The target is a bacterial glutathione peroxidase, from a family of enzymes that reduce peroxides. Its binding site here consists mostly of loops bearing aromatic, aliphatic and polar side chains.

Target sequence: MSIYDFEVARTNGDKYSLSEYKGKAILIVNTASECGFTPQFEGLEKLYQEYKDKGFVVLGFPCNQFGNQEPGDSNEAYQNCKLNYGVTFPMHEKIKVNGPEQHPLYDYLTTAKKGILNGKIKWNFTKFLINKDGDVVNRYSPQKSPDQLRNDIEELL

Starting minibinder, 90 residues: MKKHKVLEFTQEEMENMSKKEVYELAKKYLEEYEELIIIVHEDDGDTTLIFYLENGEVYVIIKYEGQPNQHAVWKITKDGIDYVYQYYEQ

Predicted starting complex, target first:
């Protein structure tokens, strides 16, 4: 089983396989458009723009499980990110990252890399870095700013 | 006494502790202190864990450096940790 066995849905509901990203480094982030960490959208976009032509992509997954900071539907979450922060990297349908309705991708990610105390996602803007072979190589706590990921990303390119 | 105990760990040290070890550590200190505060030093910011007892159960507030006044509250046992609600610090 690899990251490429998982299917996700774009904001409009169109489903696709993560195998589309074979050969690219991937940064996966659970997001909220009303979170105090929302300035990180700008940093994530800068990383995407800087590295996208070198085989890098950012995948954003809106989630409302922490503090009700993503209350709208998937389209509203996308429009907030685009309008407020100029996000151009792929955003997806709103998902659950913990609990009985947890998206299978997040079961895989949290099993591969644990955080403080256990594997569960504990707040918005938790990040997972995947190498070009589809291996989950790192997990970052919410306060880790996107700019601080540059060296880790460059090592994978 | 309204005293708290502060411990400081690196991220690696914290990740090497089992769920049971963290729970037992919290239970031990909460016998003598109203709160146990663990500061986990991560590369670019601290994560602060504030443990307390309520009705005999151990709870932890997880605060990330730079996070605004709303934080997750979790219940911890020797077997795991579960999200309970959000906490406003005001």
């Amino acid at each position: 089983m690899s990251i490429y066995d998982f299917e996700v849905a774009r904001t409009n509901g169109d489903k696709y396989s993560l195998s589309e990203y074979k050969g690219k480094a991937i940064l996966i982030v659970n997001t909220a458009s009303e979170c105090g960490f929302t300035p990180q959208f700008e940093g994530l976009e800068k990383l995407y723009q800087e590295y996208k032509d070198k085989g890098f992509v950012v995948l954003g997954f809106p989630c409302n499980q922490f503090g009700n900071q993503e209350p709208g539907d998937s389209n509203e979450a996308y429009q907030n990110c685009k309008l407020n922060y100029g996000v151009t990297f792929p955003m997806h349908e709103k998902i659950k990252v913990n609990g009985p309705e947890q998206h299978p991708l997040y079961d895989y990610l949290t099993t591969a890399k644990k955080g403080i105390l256990n594997g569960k996602i504990k707040w918005n803007f938790t990040k997972f870095l995947i190498n070009k072979d589809g291996d989950v190589v790192n997990r970052y706590s919410p306060q880790k700013s996107p700019d601080q990921l540059r060296n880790d990303i460059e090592e994978l390119l | 006494m309204k005293k708290h105990k502060v411990l400081e760990f690196t991220q690696e040290e914290m990740e090497n502790m089992s769920k049971k070890e963290v729970y037992e550590l919290a239970k031990k200190y909460l016998e003598e202190y109203e709160e146990l505060i663990i500061i986990v030093h991560e590369d670019d910011g601290d994560t602060t864990l504030i443990f307390y007892l309520e009705n005999g159960e151990v709870y932890v507030i997880i605060k990330y450096e730079g996070q605004p006044n709303q934080h997750a509250v979790w219940k911890i046992t020797k077997d795991g940790i579960d999200y309970v609600y959000q906490y406003y610090e005001q």

All structures and binding effects described here are computed, not measured. Every substitution is in the binder, and each candidate is built on and compared with the best design so far.

Q: Real talk, is p.Asp44Gly bad news for binding?

A: No, good news: predicted binding rises sharply, and the substitution is kept. Binder loop residue Asp44 gives up a salt bridge to target Lys144 and a hydrogen bond to Gln148, while glycine only grazes them. Glycine's flexibility may help the loop settle, since binder Asp43 now lies against target Lys144.

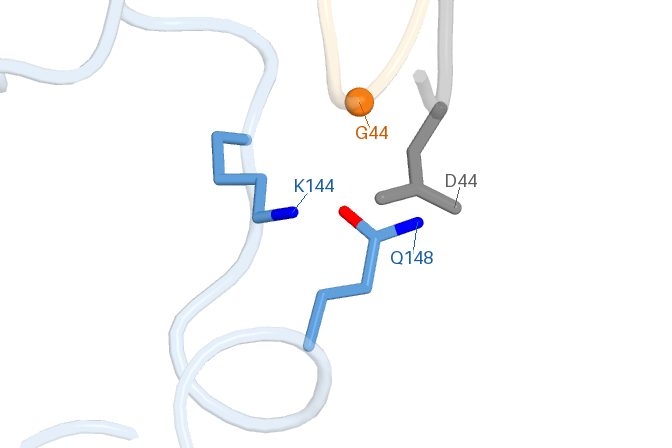
Position 44 in p.Asp44Gly, with the old side chain gray, the new residue orange and target Lys144 and Gln148 blue. Throughout, dashed lines are the polar contacts of just the one model drawn; the text counts only contacts that most of the models share.

Q: In what direction, if any, would p.Asp43Thr/p.Ala72Glu move binding?

A: Steeply downward, in the prediction. No reliable pose emerges. Losing the loop's salt bridge to target Lys144 could be responsible, as could placing a charge on strand 5 beside target Trp123.

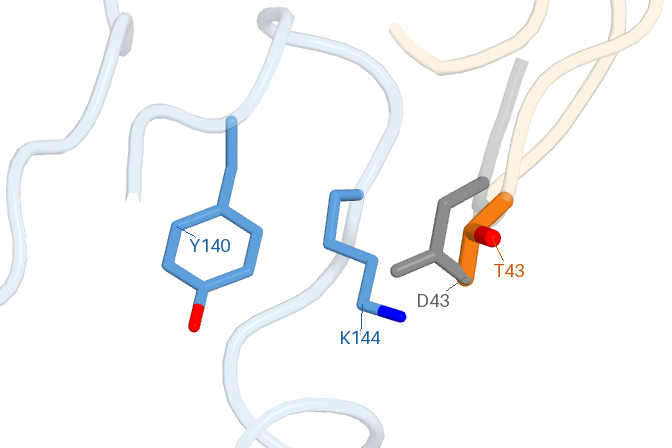
The p.Asp43Thr substitution, overlaid on the earlier pose, near target Tyr140 and Lys144.

Q: Does p.Gly44Leu/p.Tyr64Gln sacrifice binding strength?

A: Yes, much predicted strength is sacrificed. The complex cannot be modelled with confidence. On binder strand 4, Tyr64 ordinarily covers target Phe37, Trp123 and Ser141 through Gln143, so its ring is probably missed, though leucine may also restrict the loop.

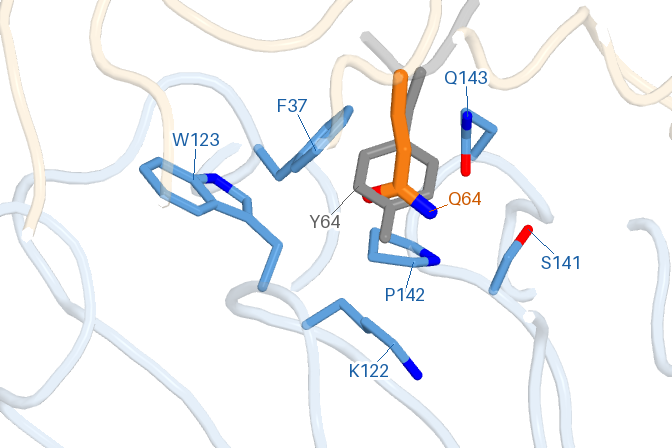
The p.Tyr64Gln substitution amid target Phe37, Trp123 and Pro142.

Q: What verdict would you give p.Gly44Ala/p.Leu49Glu?

A: Very unfavourable; expected binding plunges. The binder's placement becomes uncertain. Its strand 3 residue Leu49 normally meets target Leu117, a greasy partner that probably suits glutamate poorly, but alanine in the loop may share the blame.

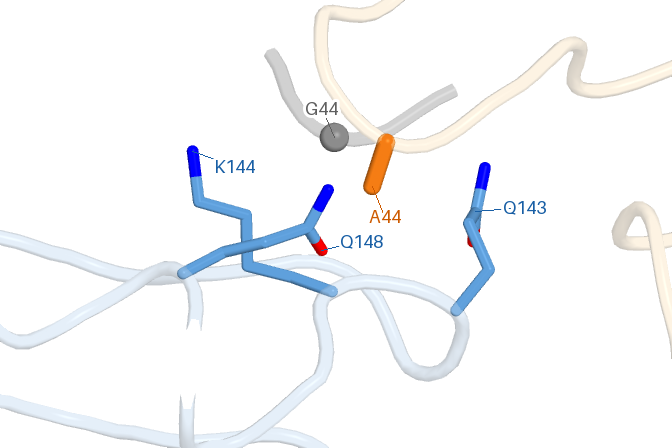
The p.Gly44Ala substitution near target Gln143, Lys144 and Gln148.

Q: Which tag fits p.Gln70Met/p.Ala72Leu: better, worse or tie?

A: Worse, as predicted binding goes. Both strand 5 positions still touch target Trp123, but methionine drops glutamine's hydrogen bonds to target Gln69 and the Gly67 backbone. Extra hydrophobic bulk apparently does not compensate.

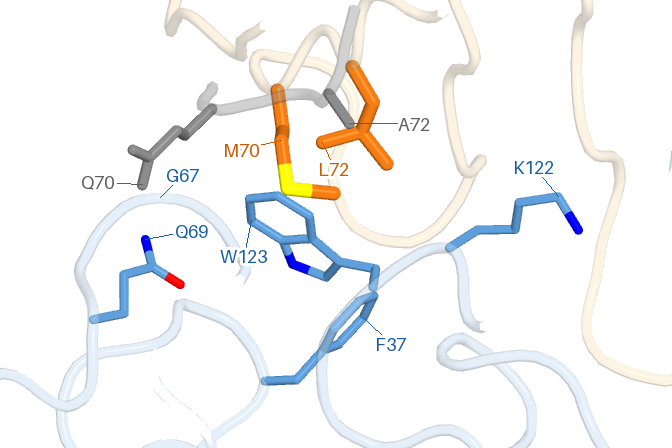
The p.Gln70Met/p.Ala72Leu pair beside target Gly67, Gln69 and Trp123.

Q: Frankly, is p.Gln67Ala/p.Ala72Pro bad news for binding?

A: No, good news: modelled binding rises, and both substitutions carry forward. In the binder loop, Ala67 keeps target Phe37 but releases Trp123, which binder Pro72 touches as alanine did. Binder Trp74 gains a hydrogen bond to the target's Lys122 backbone, so a subtle reseating may outweigh the hydrogen bonds lost to target Gly67.

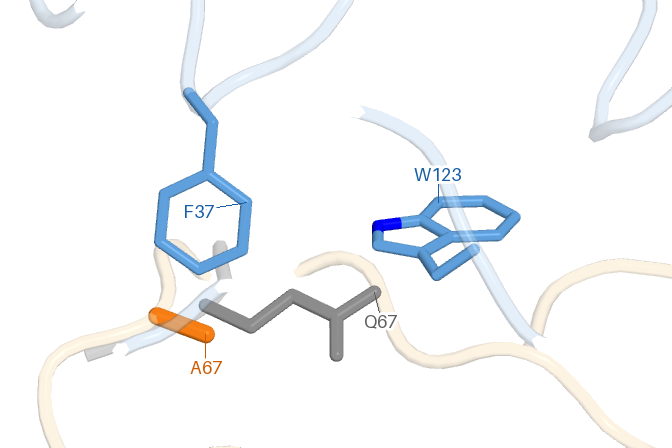
The p.Gln67Ala substitution beside target Phe37 and Trp123.

Q: Which way, if any, would p.Gly45Ser move binding?

A: Downward, by prediction. On strand 3, glycine's backbone hydrogen-bonds to target Gln143; serine also bonds to that residue and rests against it. The added bulk may shift the binder, whose Met14 and Glu15 lose touch with target Ile116.

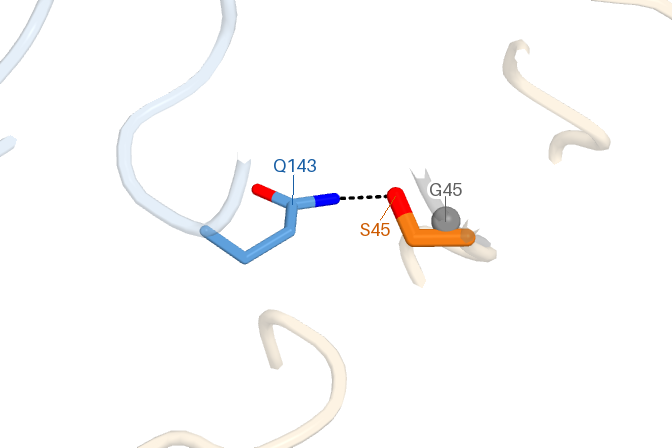
The p.Gly45Ser substitution next to target Gln143.

Q: Does p.Lys19Leu sacrifice binding strength?

A: No, predicted strength improves, and Leu19 is kept. On binder helix 2, lysine hardly reaches target Leu117, whereas leucine nestles against it. Pairing two hydrophobic side chains probably shields both from water.

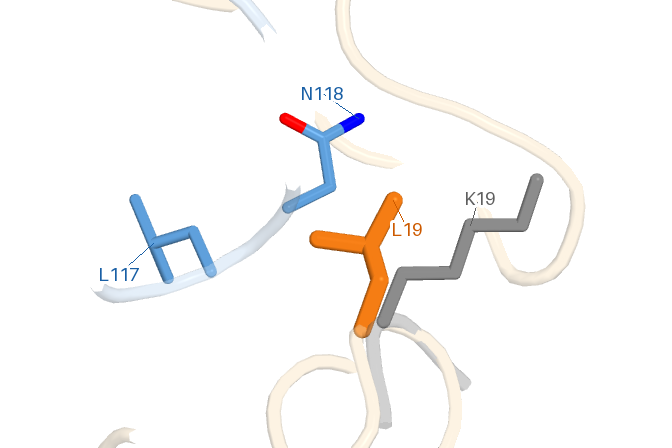
The p.Lys19Leu substitution near target Leu117 and Asn118.

Q: What verdict would you give p.Gln70Met/p.Trp74Phe?

A: Unfavourable; computed binding goes down. On binder strand 5, Trp74 spans target Phe66 and Lys120 through Lys122, hydrogen-bonding to the Lys122 backbone. Phenylalanine, smaller and lacking the ring NH, merely touches Lys122. Methionine also forfeits the hydrogen bond to target Gln69, so either substitution could be costly.

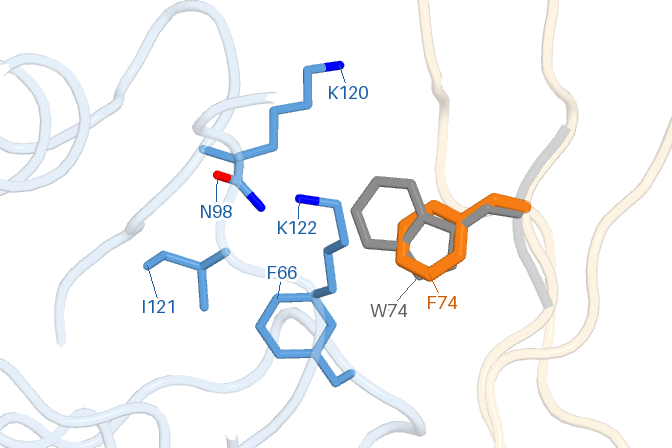
The p.Trp74Phe substitution among target Phe66, Lys120, Ile121 and Lys122.

Q: How would you tag p.Val22Thr/p.Ala67Gln: better, worse or tie?

A: A predicted tie, so neither is adopted. Threonine on helix 2 largely lets go of target Leu117, while the restored loop glutamine adds contact and a hydrogen bond with target Trp123. The effects may cancel, or both may be small.

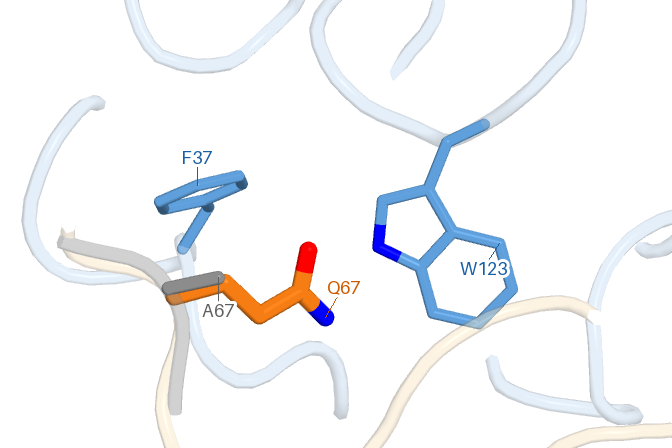
The p.Ala67Gln substitution beside target Phe37 and Trp123.

Q: Real talk, is p.Ile81Met/p.Gln86Val bad news for binding?

A: No, good news: expected binding rises, and both strand 6 substitutions stay. Methionine preserves the backbone hydrogen bond to target Lys120 and the contact with Lys122, while also reaching Leu117 and Asn118. Valine sits against target Trp123, which glutamine only brushed. Either added contact could explain the gain.

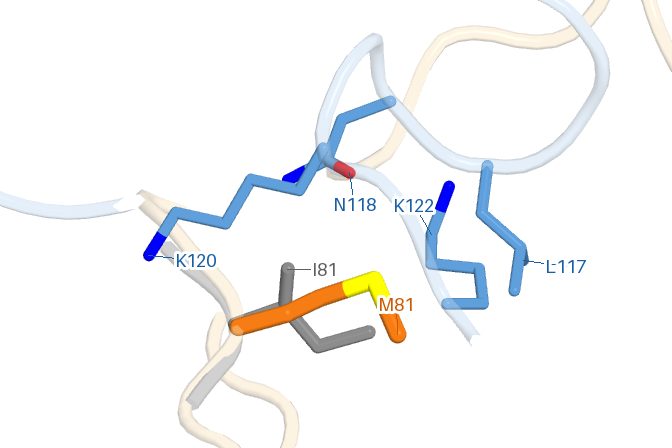
The p.Ile81Met substitution among target Leu117, Asn118, Lys120 and Lys122.

Q: In what direction, if any, would p.Gln70Glu/p.Met81Leu move binding?

A: No direction; predicted binding stays about level, and the best design so far stands. Glutamate maintains the hydrogen bonds to target Gln69 and the Gly36 backbone. Leucine loses target Lys122 but retains Leu117 and Asn118, so both replacements seem to do much the same job as before.

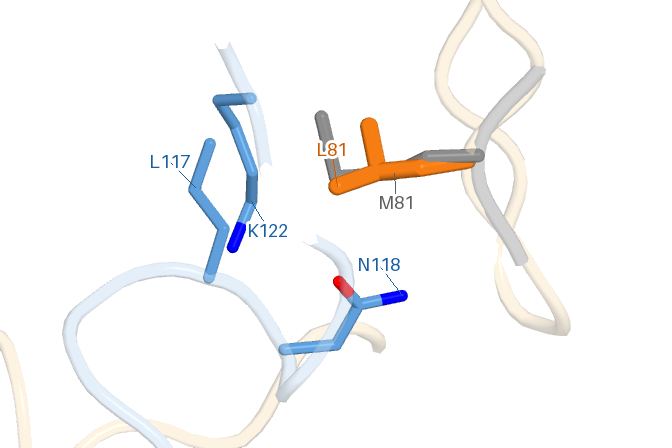
The p.Met81Leu substitution near target Leu117, Asn118 and Lys122.

Q: Does p.Thr47His/p.Tyr64Ile sacrifice binding strength?

A: Yes, modelled strength falls greatly. Histidine on strand 3 keeps threonine's hydrogen bond to target Gln143 and reaches Ile116, while binder Val40 loses that contact. Isoleucine retains tyrosine's target partners except Ser141. Crowding or the missing ring may matter, but the contacts do not fully explain so large a drop.

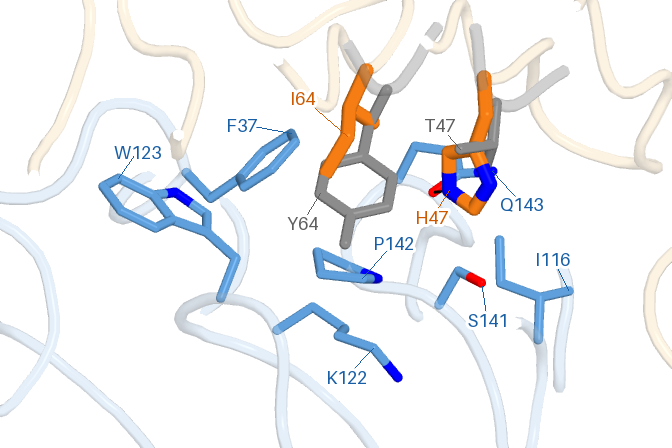
The p.Thr47His/p.Tyr64Ile pair with target Ile116, Trp123, Ser141 and Gln143.

Q: What verdict would you give p.Tyr64Gln/p.Gln70Ile?

A: Unfavourable; predicted binding goes down. Binder Gln64 touches target Pro142 and Gln143 but misses Trp123 and Ser141. Binder Ile70 trades hydrogen bonds to target Gly36 and Gln69 for contact with Trp123. Both losses plausibly contribute.

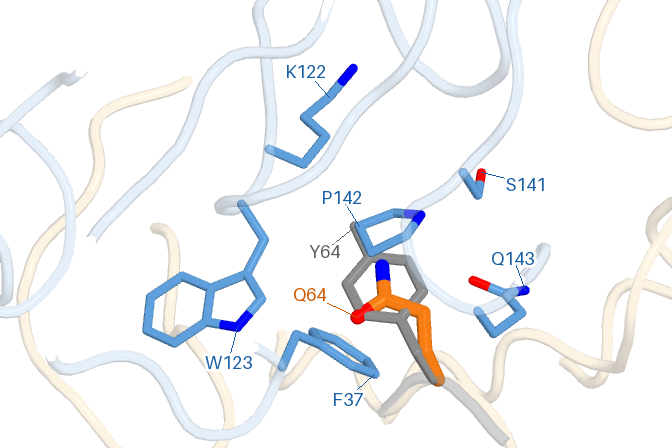
The p.Tyr64Gln substitution amid target Trp123, Ser141, Pro142 and Gln143.

Q: Which tag fits p.Asp46His: better, worse or tie?

A: Worse, in the prediction. Either residue on strand 3 bonds to target Gln143 through its backbone, so the cause is probably indirect. Neighbouring contacts rearrange, with binder Gly45 losing its hydrogen bond to target Gln143 as others form.

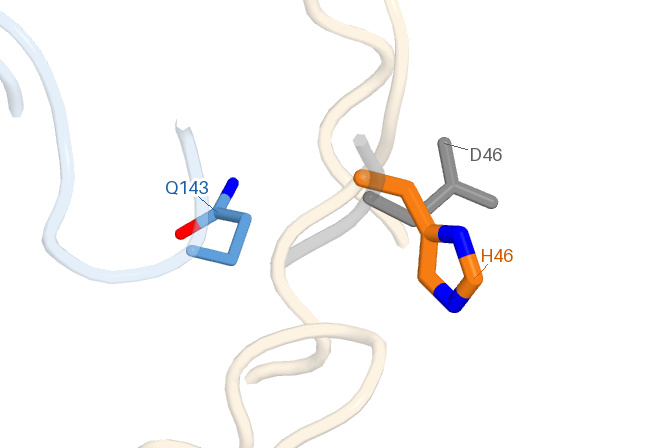
The p.Asp46His substitution next to target Gln143.

Q: Frankly, is p.Trp74Val/p.Ile76Gln bad news for binding?

A: Yes, computed binding suffers badly. Valine sustains none of tryptophan's contacts with target Phe66 and Lys120 through Lys122. Binder position 76, also on strand 5, has no lasting contact before or after, making the missing tryptophan the likelier cause, though it is not tested alone.

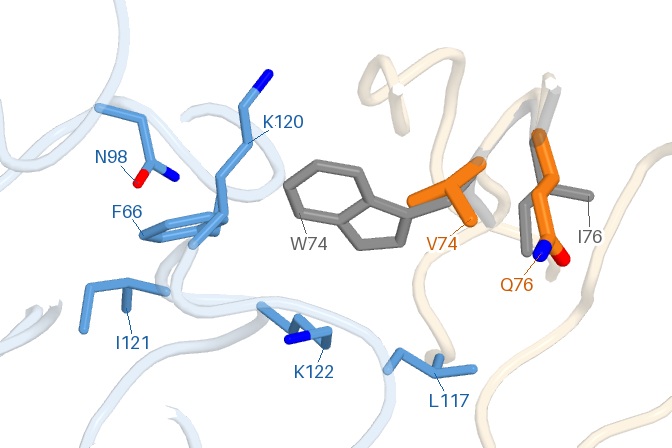
The p.Trp74Val/p.Ile76Gln pair with target Phe66, Leu117, Lys120 and Lys122.

Q: Which way, if any, would p.Glu65Lys move binding?

A: Neither way; expected binding roughly stays put, and the substitution is not kept. Lysine in this binder loop leans on target Gln143, which glutamate only skimmed, while binder Asp46 loses its backbone bond there. The position seems to tolerate either charge.

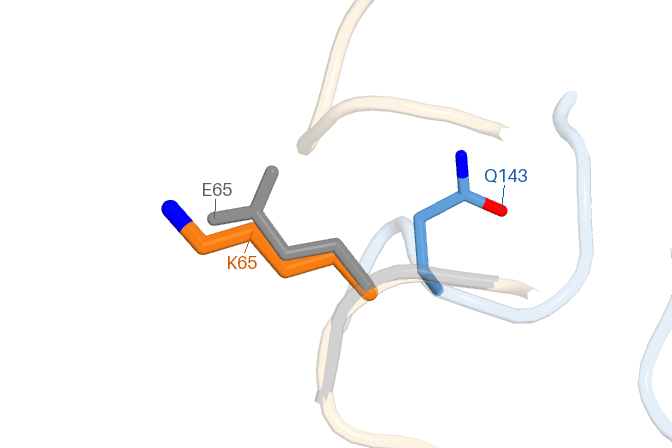
The p.Glu65Lys substitution next to target Gln143.

The best design overall is p.Lys19Leu/p.Asp44Gly/p.Gln67Ala/p.Ala72Pro/p.Ile81Met/p.Gln86Val, predicted to bind far better than the start, with a confidently modelled interface.

Its sequence: MKKHKVLEFTQEEMENMSLKEVYELAKKYLEEYEELIIIVHEDGGDTTLIFYLENGEVYVIIKYEGAPNQHPVWKITKDGMDYVYVYYEQ

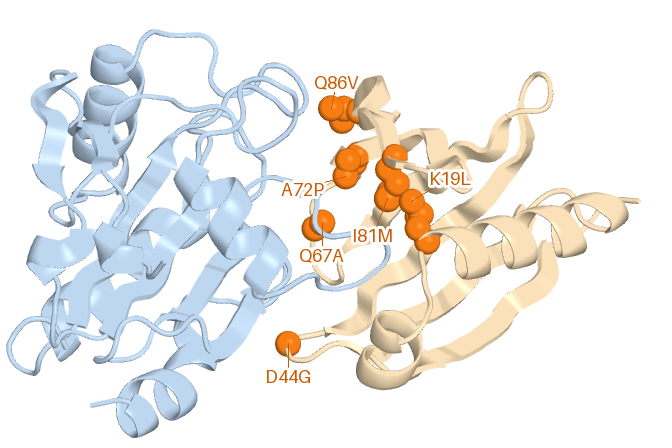
The whole final complex, with the target pale blue, the binder pale orange and side chains differing from the start as orange spheres.

Against this target, the predictions favour two large aromatics on the binder: Tyr64 against target Trp123 and Ser141 through Gln143, and Trp74 against target Phe66 and Lys120 through Lys122. They also favour hydrophobic side chains around target Leu117, supplied by binder Leu19, Leu49 and methionine or leucine at 81. Compact binder Pro72 and Val86 appear to suit target Trp123, although neither is tested alone.

Among polar contacts, the predictions favour a hydrogen-bonding glutamine or glutamate at binder position 70, facing target Gln69, and glycines at binder positions 44 and 45, beside Asp43's salt bridge to target Lys144. They argue against serine at binder position 45 and histidine at 46. Less certainly, because these substitutions come in pairs, they also argue against shrinking either aromatic, making position 70 hydrophobic, or putting glutamate at 49 or 72.